# Nanobody substitutions against serine O-acetyltransferase

The starting nanobody covers a surface of Bacillota serine O-acetyltransferase made of several loops and the helical stretches near its C-terminus. All structures and outcomes here are computed, and none reflects a measured affinity.

Target: MSDLLIARARAALFEVIDPELGINIVDLGLVYDVQVNDDHATIKMTLTTPGCPLHDSIKNGVKSRLMLIDGINHVTVNLVWEPAWTPANMSSRALEKLS

Starting nanobody: QVKLQESGGGLVQPGESLTLSCAVSVRISRAIELGWYRQAPGKQREMVASIFGSRLTNYLDSVKGRFTVSRDNTKNTVKLQMNSLKPEDTAIYYCNAIRYTPGGGEEYWGQGTQVTVSS

The two are predicted to dock like this:
């Protein structure tokens, strides 16, 4: 059950777009961990720039997308700054879009 | 092999401006990170400014508000606008590029251009 909810959560995170780069946060390598315990999803993630004023927009996008998943009733987004994000975190799909 | 060639260095008075330019031998894509480093006599090389994509910039704290990095992908150049220059900005300035690919990145350096701000 939790493996299915984790898979659904990751799929939903592909819908969350970083407005600076126009690429979803999974392909940007911003998502460090996804856990679901009972009905509570916990997302460990970072952003491309510390202190970016778009923190709340991206966090709220994550929360709202995950709250749509049947079986998830609570969402915690833990923003971390270690390890710092670099462009090396990006998937090949993301790098191709920037090429 | 990416080749980088700096230009625009010189001798200036405090408070004046200079623009450094770096010609890049390959097409500049948004997957290339471009930047400027400097090394003063007796000091370690330090990052001055970098740009990834169109607007993800980083600056050394002591140059924020005075220096601006920009890229022109049509001319395959990266520029550093240096305003309000101080004697402390005297250094050799190096162009740097990192080409990101799946599985890593390749780093390239220019030969450097001297900037001297008289005291």
């Amino acid at each position: 059950m939790s493996d299915l909810l984790i898979a659904r959560a990751r799929a939903a995170l592909f819908e969350v777009i970083d407005p600076e780069l126009g690429i979803n946060i999974v392909d940007l390598g911003l998502v460090y961990d996804v856990q679901v315990n009972d009905d509570h999803a916990t997302i460990k993630m970072t952003l491309t720039t510390p202190g970016c004023p778009l923190h709340d927009s991206i966090k709220n996008g994550v929360k709202s997308r995950l709250m749509l998943i049947d079986g998830i009733n609570h969402v915690t987004v833990n923003l971390v700054w270690e390890p710092a994000w670099t462009p090396a975190n990006m998937s090949s799909r993301a790098l191709e879009k920037l090429s | 092999q990416v080749k980088l060639q700096e230009s625009g260095g010189g001798l200036v008075q405090p408070g004046e401006s200079l623009t450094l330019s770096c010609a890049v031998s390959v097409r500049i894509s948004r997957a290339i990170e471009l930047g400027w480093y400097r090394q003063a006599p007796g000091k370690q090389r330090e990052m001055v400014a970098s740009i990834f994509g169109s607007r993800l910039t980083n600056y050394l704290d002591s140059v924020k508000g005075r220096f601006t990095v920009s890229r022109d992908n049509t001319k395959n150049t990266v520029k550093l606008q240096m305003n309000s220059l101080k004697p402390e900005d005297t250094a050799i300035y190096y162009c740097n590029a990192i080409r990101y690919t799946p599985g890593g990145g390749e780093e390239y350096w220019g030969q450097g251009t001297q900037v001297t701000v008289s005291s």

Numbering is sequential along each chain, with no antibody scheme. Each variant is compared with the parent, the best design so far.

## A31N and L56Y

Q: What follows from A31N in CDR1 with L56Y in CDR2?

A: The modelled interface improves, and this variant becomes the parent. Binder Asn31 rests against target Leu98, which alanine only grazed. Tyr56 keeps leucine's contacts with target Leu21 and Thr48, adds Asp18 and Trp85, and hydrogen-bonds to Asp18, as suits a large ring with a polar tip. The pose also shifts: binder Ser54 gains a hydrogen bond to target Glu20, while Arg30 loses its backbone bond to target Leu98. Neither substitution can be credited alone.

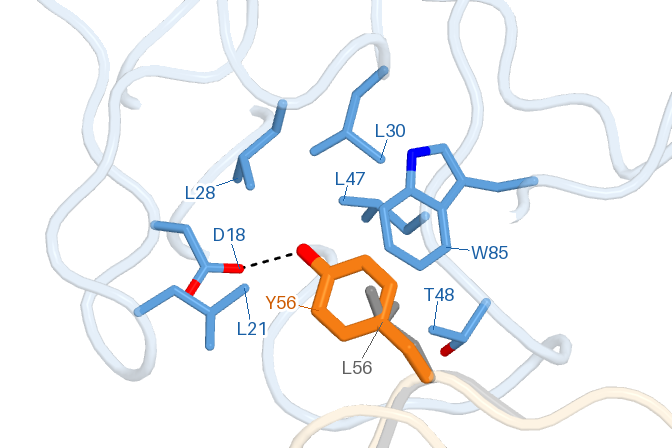
L56Y near target Asp18, Leu21, Thr48 and Trp85, with the old binder laid onto the new pose (old side chain gray, new orange, target residues blue). The close-ups each come from a single predicted structure, whose polar contacts are dashed; the text follows the consensus of the predictions, so the two can differ.

## Y100T

Q: How does Y100T in CDR3 fare?

A: Predicted affinity falls sharply. Binder Tyr100 lies against target Pro87 and Ala88, whereas threonine contacts Leu95 instead. Aromatic rings stack well on proline, and the short side chain probably cannot replace that surface.

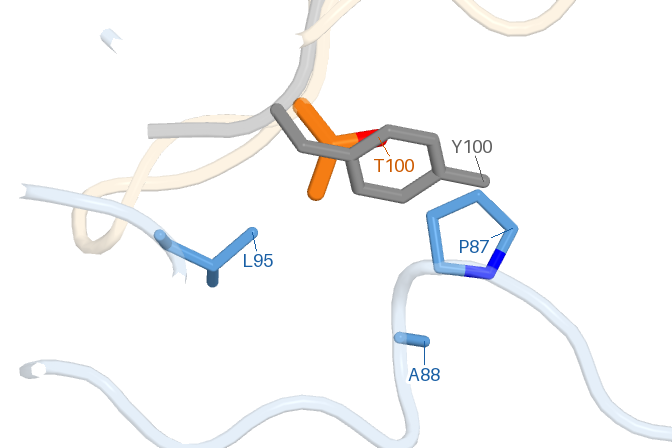
Y100T with target Pro87, Ala88 and Leu95.

## S29P

Q: What does S29P do in CDR1?

A: It is expected to help and is carried forward. Neither residue makes steady contact with the target, so contacts do not explain the gain. Proline may stiffen the loop in a useful shape.

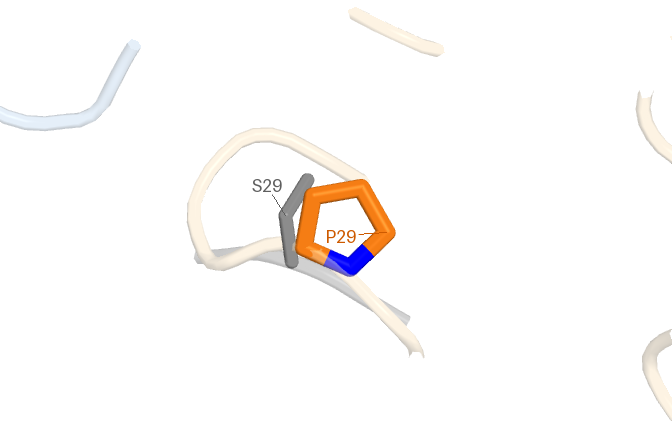
S29P, with no target residue close enough to draw.

## R30V

Q: What is the effect of R30V in CDR1?

A: The substitution is predicted to be deleterious. Valine still touches target Leu98 but lacks the hydrogen bond that the parent's Arg30 makes to the backbone of target Leu21. Binder Asn31 also loses a bond to target Ser99. Arginine's length and polar end seem to matter.

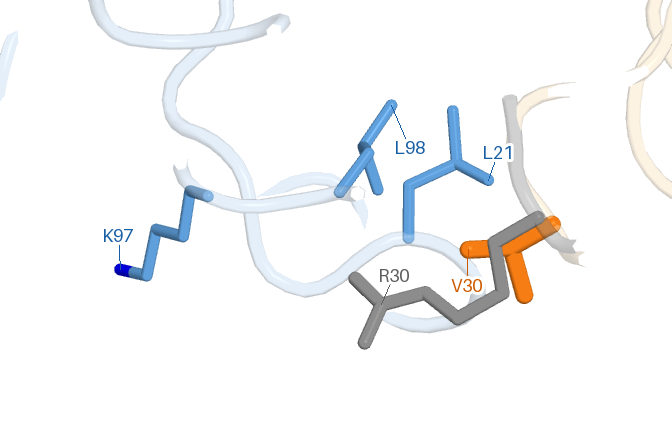
R30V with target Leu21, Lys97 and Leu98.

## R30F and Y56L

Q: What happens when R30F in CDR1 accompanies Y56L in CDR2?

A: The modelled interface deteriorates severely, and no reliable pose emerges. Neither new side chain can form the parent's hydrogen bonds, from Arg30 to target Leu21 and from Tyr56 to target Asp18. That may explain the result, but each substitution's share is unknown.

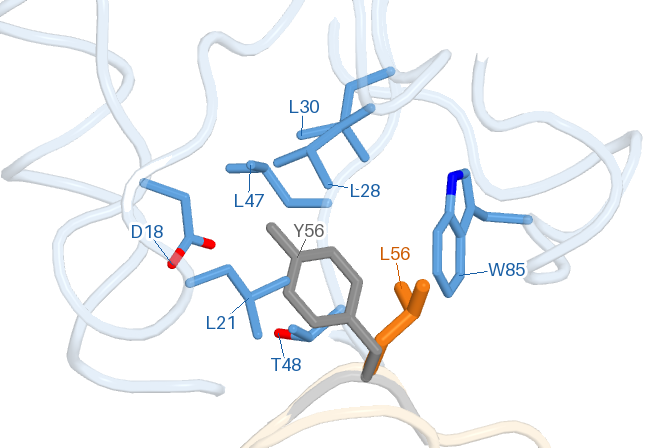
Y56L laid onto the parent's pose, near target Asp18, Leu21, Thr48 and Trp85.

## T57M and G105E

Q: How do T57M in CDR2 and G105E in CDR3 fare together?

A: Predicted affinity rises, making this the new parent. Binder Met57 only brushes target Thr49, as threonine did, and Glu105 just reaches target Ala88, where glycine had no steady contact. Binder Arg55 gains a backbone hydrogen bond to target Thr48. The benefit may be indirect and cannot be assigned to either substitution.

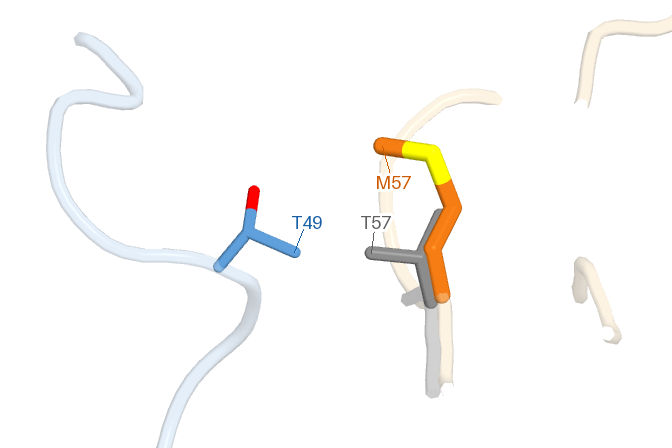
T57M beside target Thr49.

## Y56P and Y100W

Q: What comes of pairing Y56P in CDR2 with Y100W in CDR3?

A: The pair is expected to hurt badly. Binder Trp100 retains tyrosine's contacts with target Pro87 and Ala88. Pro56 merely grazes target Thr49, giving up the Asp18 bond and the packing against Asp18, Leu21, Leu30, Thr48 and Trp85. Binder Arg55 and Asn58 lose hydrogen bonds too. Proline is the likelier cause, though it is not tested alone.

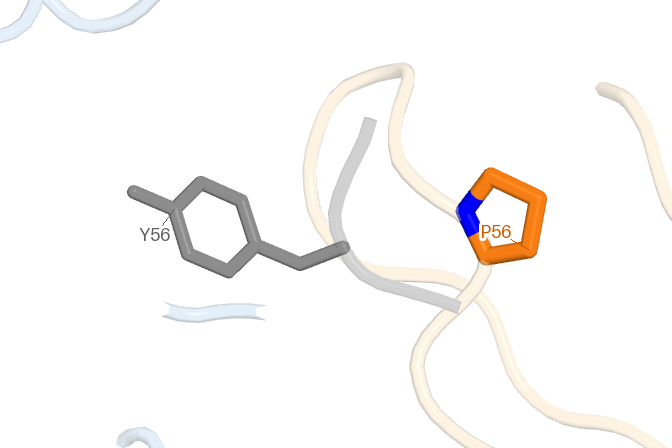
Y56P, with the old binder laid onto the new pose and no target residue close enough to draw.

## N58I

Q: What does N58I change in CDR2?

A: Predicted affinity falls. The amide of binder Asn58 hydrogen-bonds to the backbone of target Trp85. Isoleucine, similar in size but nonpolar, hardly touches that residue, suggesting that this position needs a polar group.

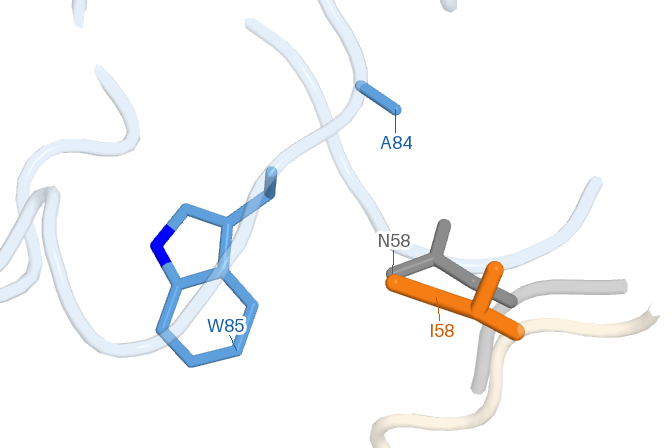
N58I with target Ala84 and Trp85.

## N31A and S54D

Q: What results from N31A in CDR1 plus S54D in CDR2?

A: The combination is predicted to be strongly deleterious. Binder Ala31 loses the hydrogen bond to target Ser99 and most contact with Leu98. Asp54 keeps a backbone bond to target Glu20, but replaces serine's side-chain bond with a negative charge beside another. Both changes plausibly contribute.

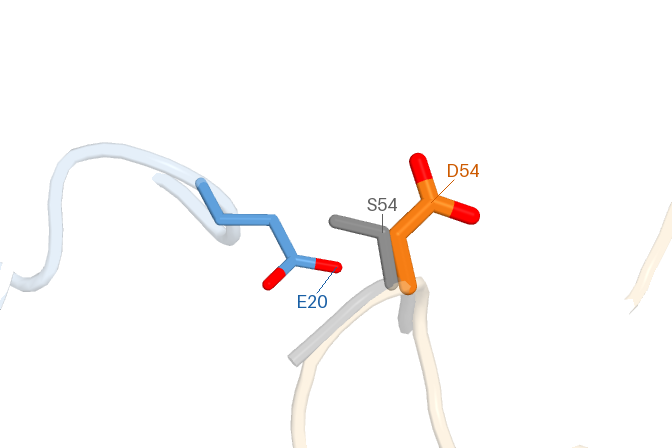
S54D beside target Glu20.

## Y56I

Q: How does the design respond to Y56I in CDR2?

A: The modelled interface deteriorates. Isoleucine only skims target Thr49, losing tyrosine's Asp18 bond and broad packing. Binder Arg55 and Met57 pick up contacts with target Leu21 and Trp85, respectively, but apparently do not compensate. Hydrophobicity alone seems insufficient here.

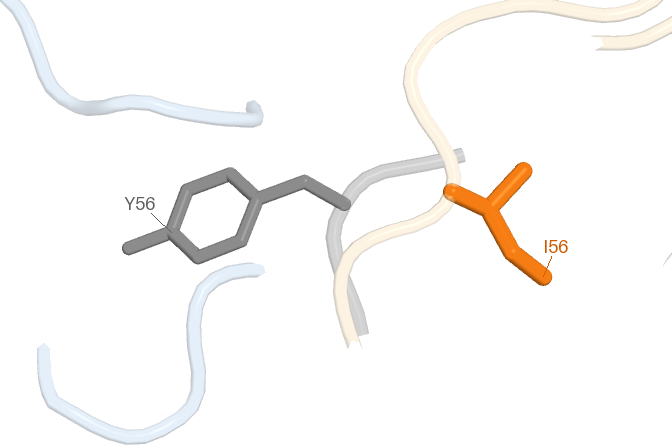
Y56I, with the old binder laid onto the new pose and no target residue within drawing range.

## E33Y and G53N

Q: What do E33Y in CDR1 and G53N in CDR2 do together?

A: Predicted affinity drops steeply. Binder Tyr33 adds target Thr86 to glutamate's Pro87 contact, and Asn53 meets target Leu21, where glycine only brushed Glu20. Binder Tyr56 loses target Leu30. These contacts hardly explain so large a drop; crowding or the loss of glycine's flexibility may be involved.

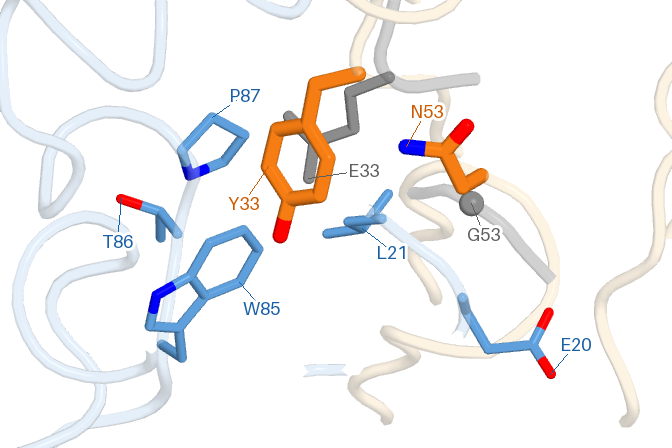
E33Y and G53N with target Glu20, Leu21, Trp85, Thr86 and Pro87.

## R30S and N58H

Q: What is the outcome of R30S in CDR1 with N58H in CDR2?

A: Together they are expected to hurt. Binder His58 preserves the hydrogen bond to the backbone of target Trp85. Ser30 bonds to the backbone of target Leu98, but loses arginine's packing there and its bond to Leu21. Given R30V, the shorter residue 30 is the likelier cause, though histidine is not cleared.

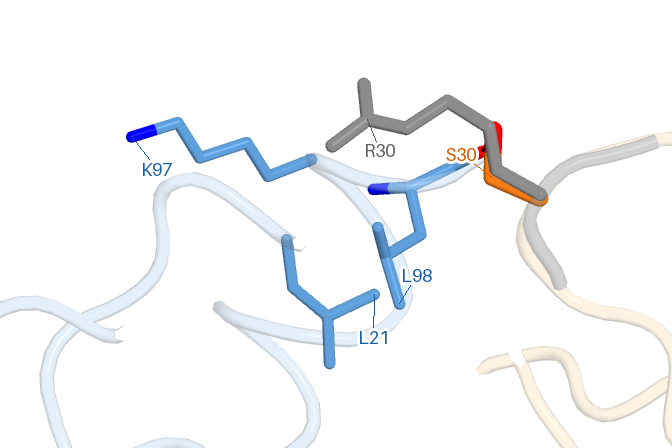
R30S with target Leu21, Lys97 and Leu98.

## Y56V

Q: What happens with Y56V in CDR2?

A: Predicted affinity falls. Like isoleucine, valine just grazes target Thr49 and gives up tyrosine's contacts, while binder Glu33 loses target Pro87. A short, branched side chain probably cannot span the patch from target Asp18 to Trp85.

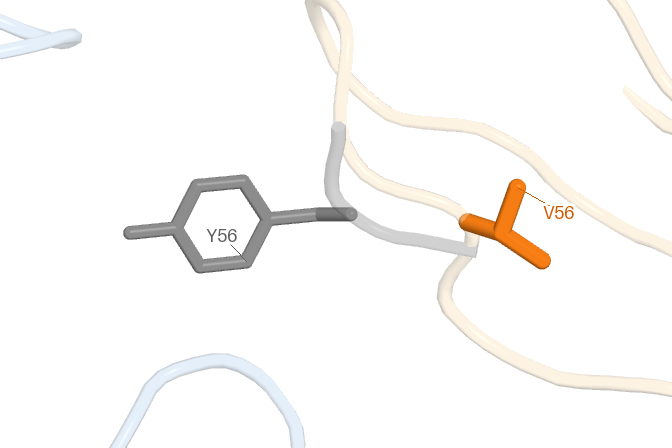
Y56V, with the old binder laid onto the new pose and no target residue near enough to show.

## R30M and S54F

Q: How does R30M in CDR1 fare alongside S54F in CDR2?

A: This variant is predicted to be deleterious. Binder Met30 keeps the contact with target Leu98 but not the bond to Leu21. Phe54 lies against target Glu20 and retains the backbone bond, without serine's side-chain bond. Each loses a polar interaction, so either could be responsible.

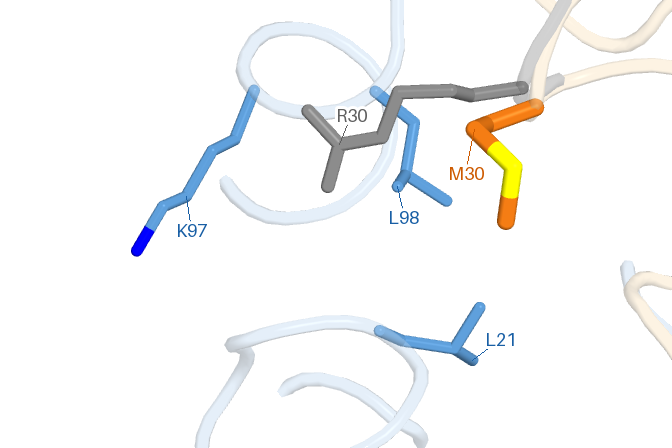
R30M with target Leu21, Lys97 and Leu98.

## S54D

Q: What does S54D in CDR2 do on its own?

A: It is expected to hurt. Aspartate again trades serine's side-chain bond to target Glu20 for a like charge nearby, which probably repels. The decline is smaller than with N31A included, suggesting that binder Asn31 makes its own contribution.

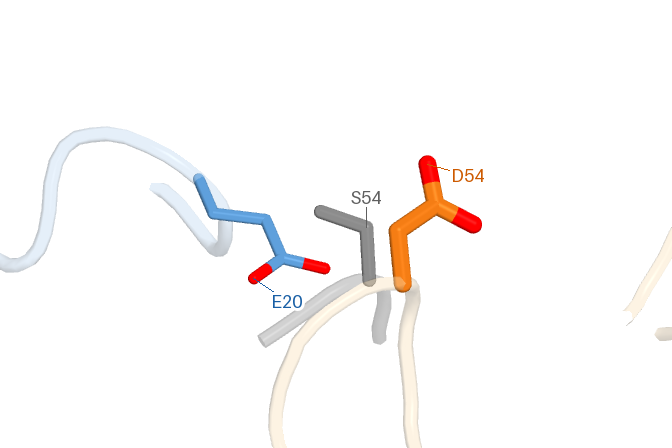
S54D next to target Glu20.

## F52K

Q: What follows from F52K in CDR2?

A: Predicted affinity falls dramatically, and the binder cannot be placed with confidence. Its Phe52 normally sits against target Trp85, Pro87, Met90 and Leu98. Lysine presumably suits this hydrophobic cluster poorly, removing a ring and introducing a charge that is costly to bury.

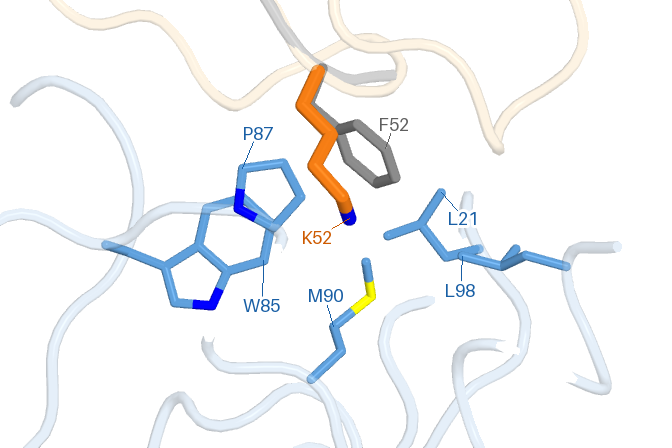
F52K laid onto the parent's pose, with target Leu21, Trp85, Pro87, Met90 and Leu98.

## Y59N

Q: What is the effect of Y59N, just past binder Asn58 in CDR2?

A: It is predicted to be neutral, and the parent stays. Tyr59 only brushes target Thr49, and asparagine has no steady contact, so little seems to be at stake. New backbone hydrogen bonds from binder Arg55 and Met57 to target Thr49 and Thr48 bring no clear gain.

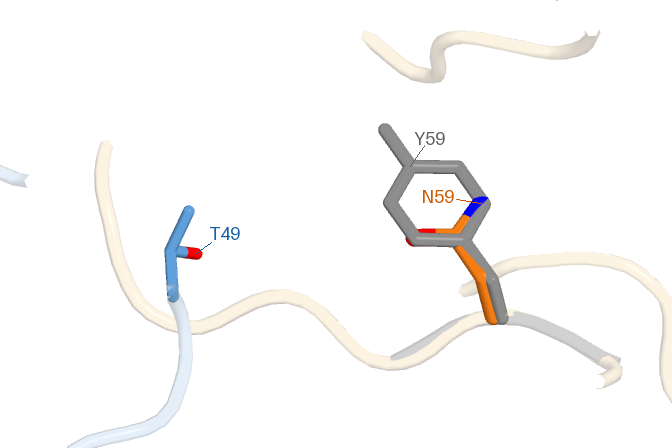
Y59N near target Thr49.

## Y56F and Y59R

Q: How do Y56F and Y59R, both in CDR2, fare?

A: The modelled interface deteriorates. Binder Arg59 makes no steady contact. Phe56 keeps a ring, yet loses both the bond to target Asp18 and tyrosine's packing, only grazing Thr49. Since Y59N is tolerated, the missing hydroxyl is the likelier cause, although arginine could contribute.

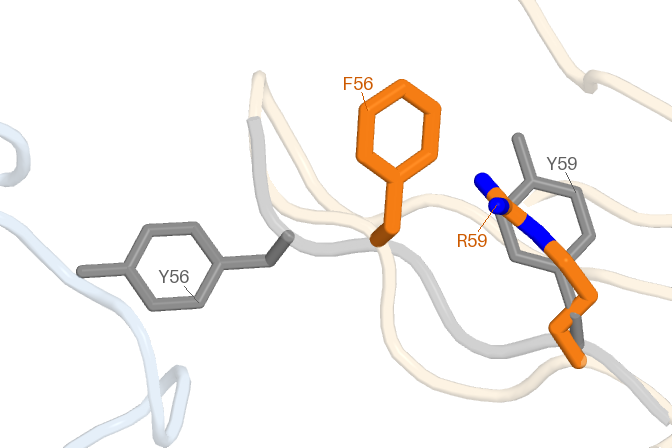
Y56F, with the old binder laid onto the new pose and no target residue close enough to show.

## N31P

Q: What does N31P do in CDR1?

A: It is expected to hurt. Proline maintains contact with target Leu98 but loses asparagine's hydrogen bond to Ser99, and binder Tyr56 loses target Leu30. As with alanine, the missing amide is a plausible reason.

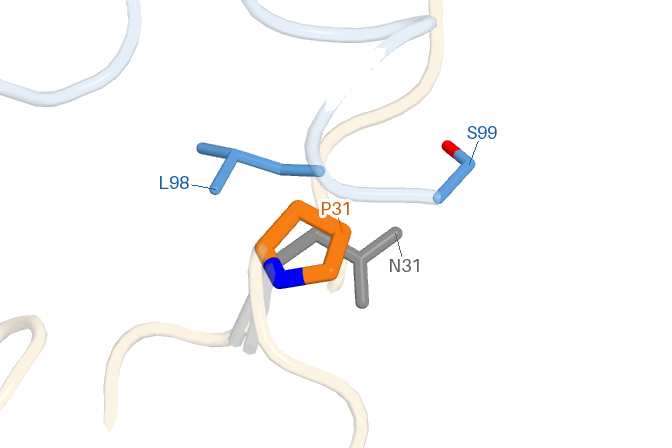
N31P with target Leu98 and Ser99.

## The final design

The best design carries S29P, A31N, L56Y, T57M and G105E. Its predicted affinity is far above the start's, with moderate confidence in the modelled interface.

Final nanobody: QVKLQESGGGLVQPGESLTLSCAVSVRIPRNIELGWYRQAPGKQREMVASIFGSRYMNYLDSVKGRFTVSRDNTKNTVKLQMNSLKPEDTAIYYCNAIRYTPGGEEEYWGQGTQVTVSS

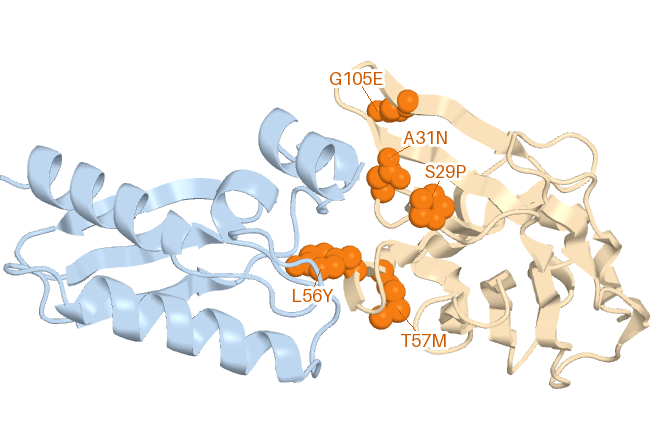
The final complex, with the target pale blue, the binder pale orange and side chains that differ from the start as orange spheres.

## What this target wants

The predictions favor three aromatic anchors on the binder: Phe52 on the target's Trp85, Pro87, Met90 and Leu98 cluster; Tyr100 on target Pro87 and Ala88; and Tyr56, which packs broadly and hydrogen-bonds to target Asp18.

Around these, they favor hydrogen-bonding side chains: long Arg30 reaching the target's Leu21 backbone, Asn31 at target Ser99, small, neutral Ser54 at target Glu20, and Asn58 at the target's Trp85 backbone. Binder Arg55, never varied, adds a salt bridge to target Glu20. Proline is favored at binder position 29, and Met57 with Glu105 as a pair, while position 59 tolerates asparagine.

The models argue against lysine at binder position 52, aspartate at 54, shrinking the anchors, replacing the hydrogen-bonding side chains with nonpolar ones, and enlarging positions 33 and 53 together.